# An antibody Fv against the helical face of a LuxR family regulator

A single tyrosine, the only one in the sequence, projects from a helix of the target, followed along that helix by small, basic and hydrophobic side chains. The target is a LuxR family transcriptional regulator from Cryobacterium, or possibly one domain of it, and the binder is an antibody Fv. All structures and effects on binding described here come from a model that predicts structure, and none has been tested at the bench.

Target sequence: MDVLTEREIEVLRSVAHGCSTAEIAAGLFISYAATKTHVRLLLTKLSARDRAQLVVLAFENSNVSPETPDARRHS

Starting Fv: VH: QVKLQQSGAEFVKAGASVKLSCKTSGYSITSQDLHWVKQSPGQGLEWIGEIDNEDDIINYNQKFKGKATLTVDKSSSTAYMHLNSLTSEDSAVYYCTSEVNTLDSWGQGTTVTVSS VL: DIELTQSPLSLPVSLGDQASISCTSSQSLVDRDGNLFLHWYLQKPGQSPKLLIYTASNRYSGVPDRFSGSGSGTDFTLKISRVEAADLGIYFCSQVMHDPYTFGGGTKLEIK

Folding the sequences together gives this model.
Amino acid sequence: MDVLTEREIEVLRSVAHGCSTAEIAAGLFISYAATKTHVRLLLTKLSARDRAQLVVLAFENSNVSPETPDARRHS
Amino acid sequence: QVKLQQSGAEFVKAGASVKLSCKTSGYSITSQDLHWVKQSPGQGLEWIGEIDNEDDIINYNQKFKGKATLTVDKSSSTAYMHLNSLTSEDSAVYYCTSEVNTLDSWGQGTTVTVSS
Amino acid sequence: DIELTQSPLSLPVSLGDQASISCTSSQSLVDRDGNLFLHWYLQKPGQSPKLLIYTASNRYSGVPDRFSGSGSGTDFTLKISRVEAADLGIYFCSQVMHDPYTFGGGTKLEIK
């Protein structure tokens, strides 16, 4: 947690809110491939196997509020 | 582990079309980001495009717009690439690749040979 | 398109030698946080390419630690500390920062 950069925290927060890779890329103005790279680096840095485990870790470490991102759940 | 099984070699005449397939297993196709890559004689690699199956978004390298069309049949876990109006310049090995979670997998490649 | 220039095009070695392969990008592959958007692949004879190093320096799962990647900005290097027969083949760099994604022309690692 305290080793995450500002960009890594932004990506982790977006994953925790249910954003797709494409939504994260668009919102952060980076390529789809760069977004996948950030997620892969997060998985490695946080010792997570998949995006579901990233979500769990994000809420356990208080990086995001547990809220329903209704607009993003539909995409 | 993701496995990618590509369709067999294609021997076609110039002007024809082909449809290449890439069947995935090991993970749900909806979790996979599928890419297609062309390897020309002399071993150059070119990215053709990708299918993001989570969002049903397809991104093309501009060079291949009009040449390649990418589709997916999620019920059969199979991605397809249609190449039209073939010329000798389209003779190459075509790979599908998959990115899912921390995994990166490549199919075995499909050789397309275009004769005049 | 971003051009990736690899050097050398052919690298003859003896088994056990150190090998060094260069990849130079026509534009920076570093983002504002210092992340590096360059990957390295190995294509062994008769096989498809396989990922070795992602983001310039991170080894992919199962890749031996004799492989190391370094560099920043436009200049990147792959090193093999002790070449084994299994390491022979063609090495490609690729960039995933700019559309379209591009590959280097390849470096063939072969026996002297």

Numbering runs sequentially along each chain. Antibody residues are always marked heavy or light, and unmarked residues belong to the target. Each mutant is made from the template, the best design so far, and compared with it.

At the start, heavy Glu50 and heavy Asp52 lie against the tyrosine, Tyr32, and heavy Glu54 pairs with Arg51. The backbone of heavy Leu103 hydrogen-bonds to Arg40. Light Phe37 rests on Ala34, Thr37 and His38.

## The light chain beside Arg7 and His38

The first mutant carries light D33Y, in CDR-L1, where the aspartate lies against Arg7 and hydrogen-bonds to its backbone. The swap is disfavored by the calculation. No reliable pose emerges, so the tyrosine's contacts are unknown. A large ring may be a poor substitute for a short hydrogen-bond acceptor near the start of a helix.

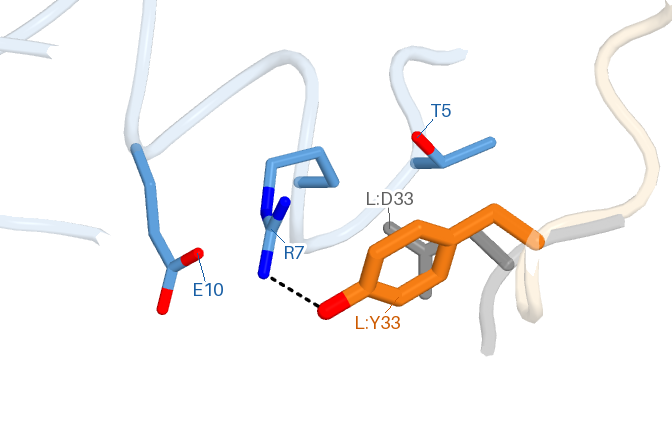
Light D33Y is shown with the old side chain in gray, the new one in orange, and target Thr5, Arg7 and Glu10 in blue. Throughout, dashed lines are the polar contacts of just the one model drawn; the discussion ignores those that don't recur across predictions.

Light D31V comes next, together with the framework swap light Y54Q. The aspartate only grazes Arg7 and His38, as the tyrosine does Leu41 and Thr44. The calculation disfavors the pair and cannot place the antibody with confidence. Such faint contacts do not explain the result, and neither swap can be singled out.

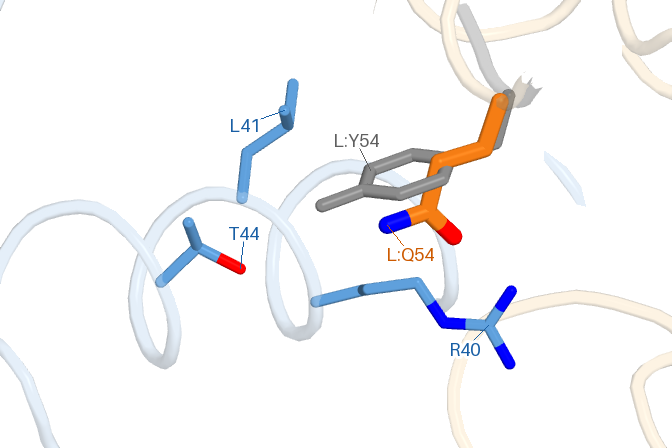
An overlay shows light Y54Q near target Arg40, Leu41 and Thr44.

## The loops flanking the tyrosine's helix

Heavy D55E adds a methylene to a CDR-H2 aspartate that just brushes Ser20, Thr21 and Ala22. This mutant is strongly favored by the calculation and becomes the template. The glutamate hydrogen-bonds to the side chain and backbone of Thr21 and forms a salt bridge with Arg51, which heavy Glu54 gives up. Heavy Asn59 also replaces heavy Asp52 in bonding to Tyr32. Since the charge is unchanged, the likely advantage is reach.

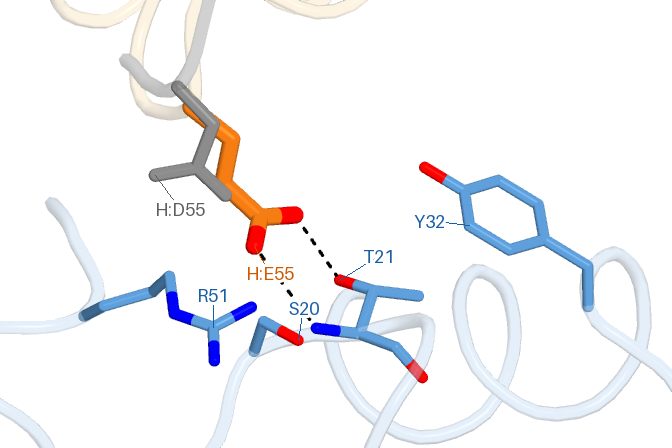
An overlay shows heavy D55E among target Ser20, Thr21, Tyr32 and Arg51.

In CDR-L3, light M97L replaces a methionine whose backbone hydrogen-bonds to Ser31. The calculation strongly disfavors it. The leucine keeps that bond, adds a link between the backbones and touches Ile30, but across the interface heavy Glu50 loses a salt bridge to Lys36 and heavy Asn59 its bond to Tyr32. These distant losses may outweigh the local gains.

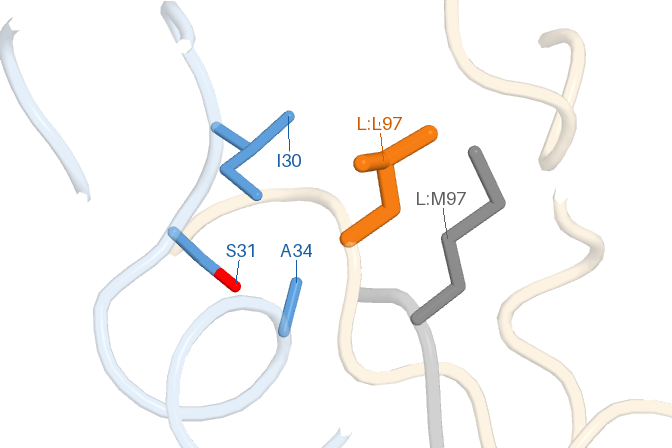
Light M97L is shown beside target Ile30, Ser31 and Ala34.

Heavy N101G and heavy T102S alter neighbors in CDR-H3. The asparagine lies against Arg49 and bonds to Arg40 through its backbone, while the threonine touches Thr44. Favored by the calculation, the pair enters the template. The Arg40 and Thr44 contacts persist, and the glycine's backbone now bonds to that of Arg49. Heavy Tyr27 and heavy Ser31 settle against Arg49, the serine also bonding to Asp50, although light Asp33 loses its bond to Arg7. Smaller side chains plausibly let the heavy chain approach this target loop more closely.

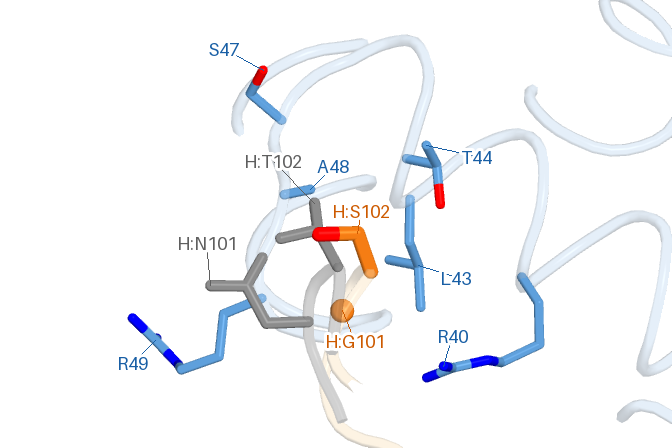
Heavy N101G and heavy T102S are shown with target Arg40, Leu43, Thr44 and Arg49.

## The helix from Tyr32 to Thr44 and its neighbors

The next mutant combines heavy D33W, light D31E and light T55M. In the template, heavy Asp33 forms a salt bridge with Lys36, light Asp31 hydrogen-bonds to His38, and light Thr55 touches Leu41. The calculation favors the combination, and all three swaps are carried forward. The tryptophan lies across Lys36, Val39 and Arg40. The glutamate keeps the His38 bond and adds a salt bridge to Arg7, while the methionine spans Thr37 and Leu41. Both the new charge pair and the broader packing could help, but this mutant does not separate them.

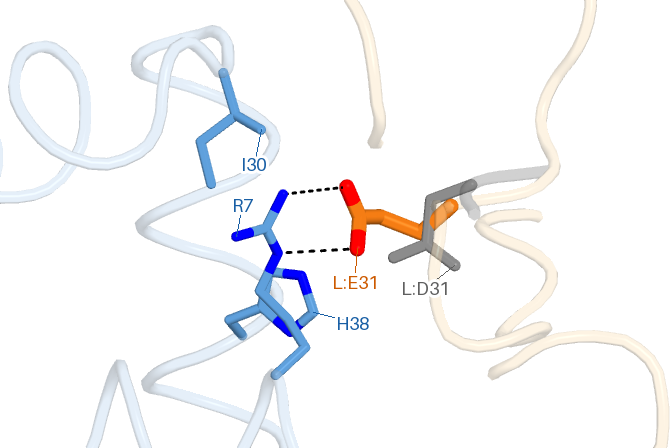
Light D31E is shown with target Arg7, Ile30 and His38.

Heavy D52E, light N35K and light Y101R replace, respectively, an aspartate paired with Lys36, an asparagine bonded to Glu8 and a tyrosine resting on Ala33. This set is disfavored by the calculation. The glutamate still pairs with Lys36 and the new lysine bridges to Glu8, but the arginine finds no stable partner and light Asp33 loses a bond to Thr5. An added salt bridge apparently fails to repay what is given up elsewhere.

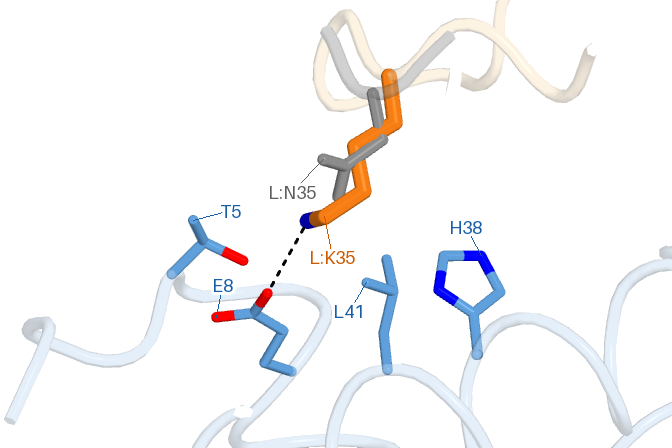
Light N35K is shown with target Thr5, Glu8, His38 and Leu41.

Heavy S31V and heavy W33Y both fall in CDR-H1. The serine touches Arg49 and bonds to Asp50, and the tryptophan covers Lys36, Val39 and Arg40. The calculation strongly disfavors this mutant. The pose shifts, with the valine only skimming Arg49 and the tyrosine lying on Val39, Arg40 and Leu43. Heavy Asp52 loses its bridge to Lys36, and heavy Asn59 its bond to Tyr32. Removing the serine hydroxyl may contribute, though the change of ring could too.

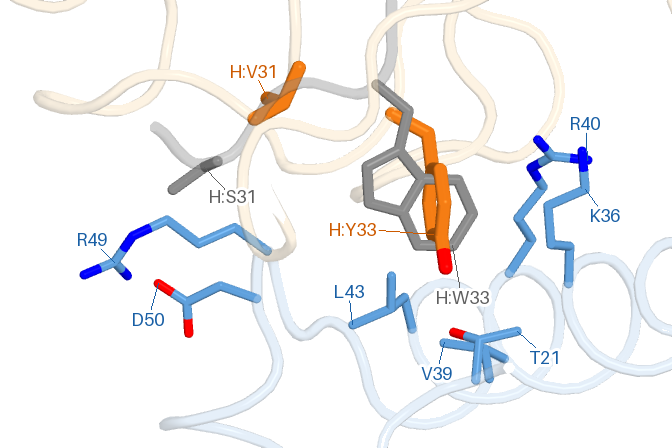
Heavy W33Y and heavy S31V are shown with target Lys36, Val39, Arg40, Leu43, Arg49 and Asp50.

Heavy Y27R replaces the tyrosine against Arg49, and heavy N59V the asparagine that touches and hydrogen-bonds to Tyr32. The calculation is indifferent to the pair, so the template stays. The arginine makes no lasting contact, and the valine touches Tyr32 without bonding. Unless the swaps offset each other, neither lost interaction seems essential.

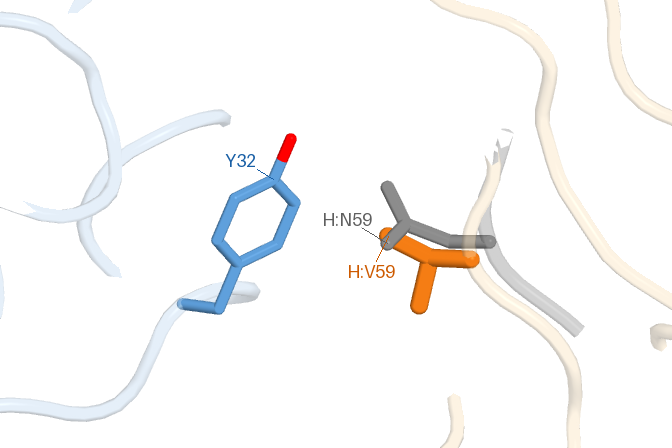
Heavy N59V is shown next to target Tyr32.

## The edges at Thr5 and Arg49

Light D33H changes an aspartate that now bonds to Thr5 and touches Arg7, close to the like charge of Glu8. It is strongly disfavored by the calculation. The histidine bonds to Glu6 instead, and light Asn35 loses its bond to Glu8. Taken with the earlier tyrosine, this suggests that a compact carboxylate suits the spot better than a ring, despite the neighboring acid.

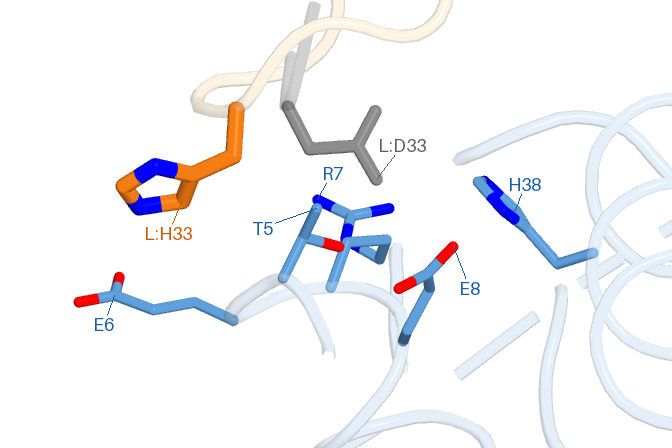
Light D33H is shown with target Thr5, Glu6, Arg7 and Glu8.

Heavy G101E puts a side chain on the glycine whose backbone bonds to Arg40 and Arg49. The calculation disfavors the swap. The glutamate keeps the Arg40 bond and lies against Arg49, but forms no salt bridge. The backbone link to Arg49 disappears, as does the bond from heavy Ser31 to Asp50. Asparagine made similar contacts here, so a side chain probably obstructs close approach.

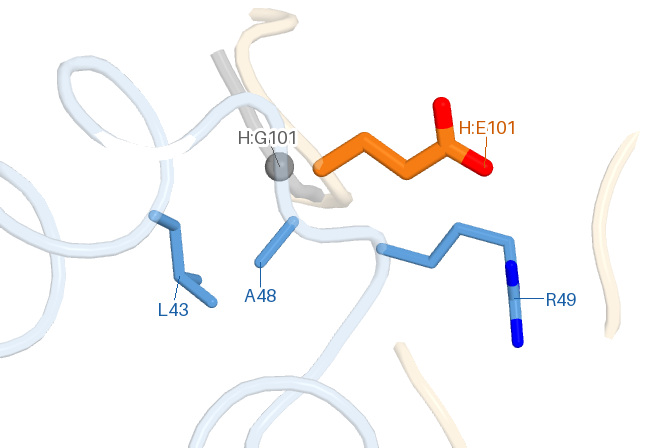
Heavy G101E is shown with target Leu43, Ala48 and Arg49.

## The heavy chain around Lys36 and Arg51

Heavy E54L, heavy N59I and heavy S102G are made together. The glutamate lies against Asp50 and Arg51 and bonds to the latter's backbone. The asparagine bonds to Tyr32, and the serine touches Thr44 while its backbone bonds to Arg40. The trio is strongly disfavored by the calculation. The leucine has no settled contact, the isoleucine merely rests on Tyr32, and the glycine is almost out of touch. Since valine was tolerated at heavy position 59, the other two swaps are the likelier causes.

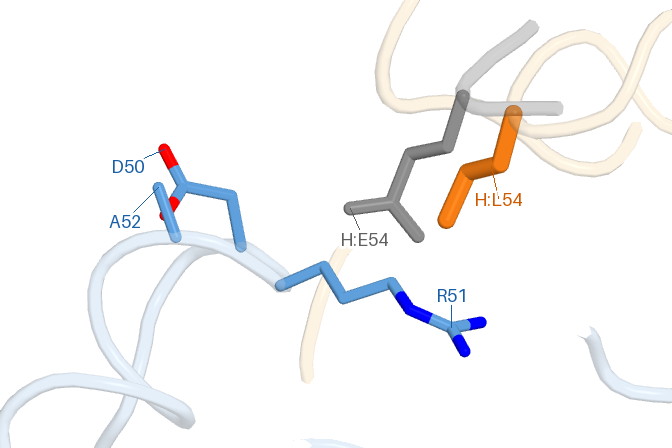
Heavy E54L is shown with target Asp50, Arg51 and Ala52.

Heavy E50D shortens a glutamate paired with Lys36, while light M97E replaces the methionine whose backbone bonds to Ser31. The calculation strongly disfavors the result. In a shifted pose, the aspartate holds no steady contact and the new glutamate only brushes Ile30, Ser31 and Ala34. The shorter acid may fall short of Lys36, but the earlier leucine suggests that losing the methionine could be costly by itself.

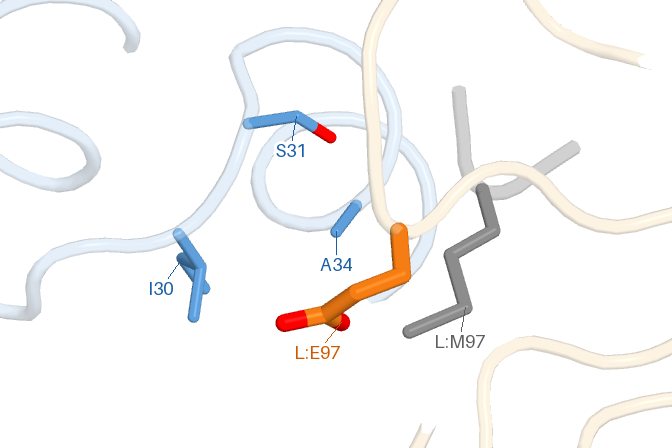
Light M97E is shown with target Ile30, Ser31 and Ala34.

Heavy S31N and heavy E50Y change the serine bonded to Asp50 and that same partner of Lys36. This pair is strongly disfavored by the calculation. The asparagine scarcely reaches Asp50, and the tyrosine lies on Tyr32 and Lys36 with no charge to offer. Heavy Asp104 gains a salt bridge to Arg40, while heavy Glu54 loses its bond to Arg51. The new contacts seem a poor exchange for the original polar ones.

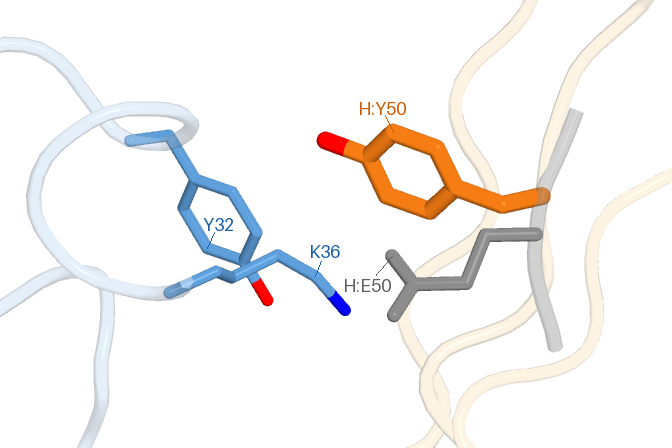
Heavy E50Y is shown with target Tyr32 and Lys36.

Heavy W33D restores the starting residue in place of the tryptophan on Lys36, Val39 and Arg40. The calculation neither favors nor disfavors it, and the template keeps tryptophan. The aspartate regains its salt bridge to Lys36, so charge pairing and packing appear roughly interchangeable here. The earlier gain that accompanied tryptophan therefore probably owes more to light D31E, light T55M or both.

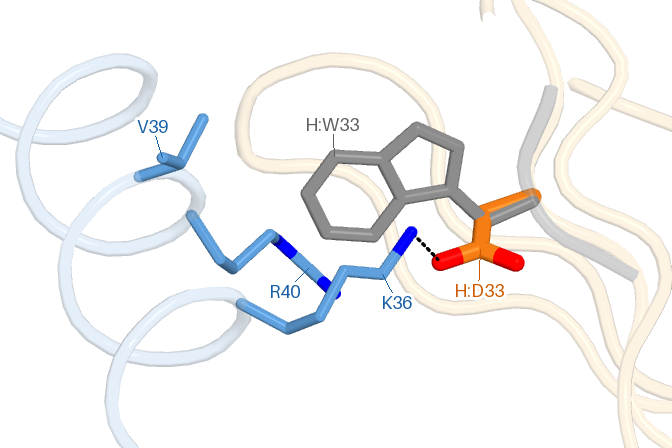
Heavy W33D is shown with target Lys36, Val39 and Arg40.

Heavy E54D shortens the acid that bonds to the Arg51 backbone and sits near the like charge of Asp50. The calculation rates it about level with the template, which is retained. The aspartate preserves the bond and withdraws from Asp50. Either length seems adequate for accepting this hydrogen bond, which a leucine side chain cannot do.

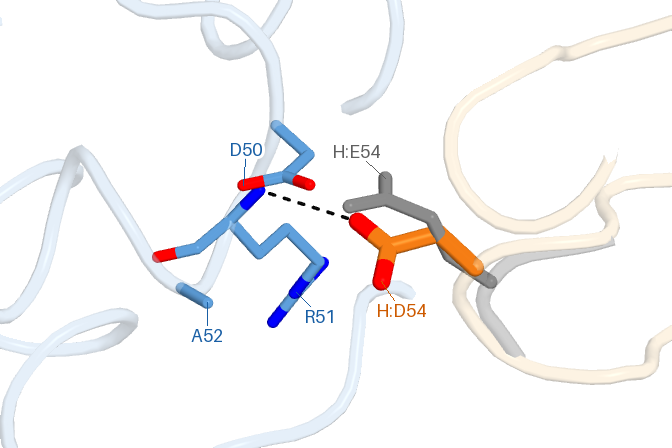
Heavy E54D is shown with target Asp50, Arg51 and Ala52.

## The interface as a whole

The best design carries heavy D33W, D55E, N101G and T102S, with light D31E and T55M. It is strongly favored by the calculation over the starting Fv, and its interface is predicted with confidence.

Final Fv: VH: QVKLQQSGAEFVKAGASVKLSCKTSGYSITSQWLHWVKQSPGQGLEWIGEIDNEEDIINYNQKFKGKATLTVDKSSSTAYMHLNSLTSEDSAVYYCTSEVGSLDSWGQGTTVTVSS VL: DIELTQSPLSLPVSLGDQASISCTSSQSLVERDGNLFLHWYLQKPGQSPKLLIYMASNRYSGVPDRFSGSGSGTDFTLKISRVEAADLGIYFCSQVMHDPYTFGGGTKLEIK

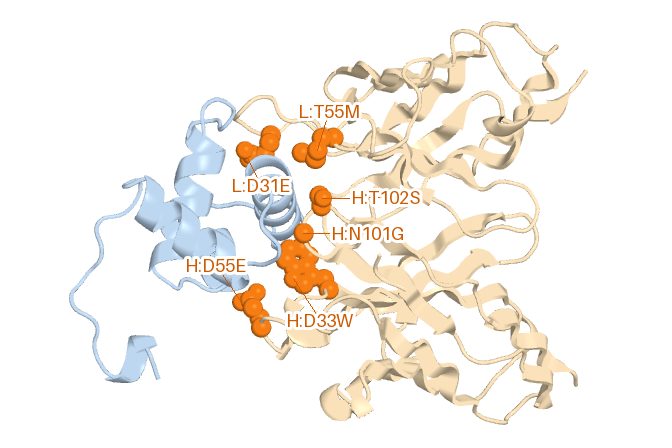
The final complex is shown with the target in pale blue, the antibody in pale orange, and side chains that differ from the start as orange spheres.

The predictions favor a binder that meets this target's basic residues with well-placed acids. The clearest case is heavy Glu55, long enough to reach Thr21 and Arg51. Heavy Glu50 and heavy Asp52 pair with Lys36, heavy Glu99 with Arg40, and light Glu31 with Arg7. Heavy position 54 accepts either acid, and heavy position 33 either tryptophan or aspartate.

Near Thr44 and the Arg49 loop, the predictions favor small residues: heavy Gly101 and, on evidence from combined swaps only, heavy Ser31 and heavy Ser102. Light Phe37, light Met55 and light Tyr101 supply packing along the helix, while heavy positions 27 and 59 appear more forgiving.

The predictions argue against rings in place of light Asp33, replacement of light Met97 and added bulk at heavy position 101. Mutants that shorten or remove the acid at heavy position 50, or remove it at heavy position 54, also fare poorly, though other swaps accompany each. A new local contact is worth little to predicted binding if established ones are lost elsewhere.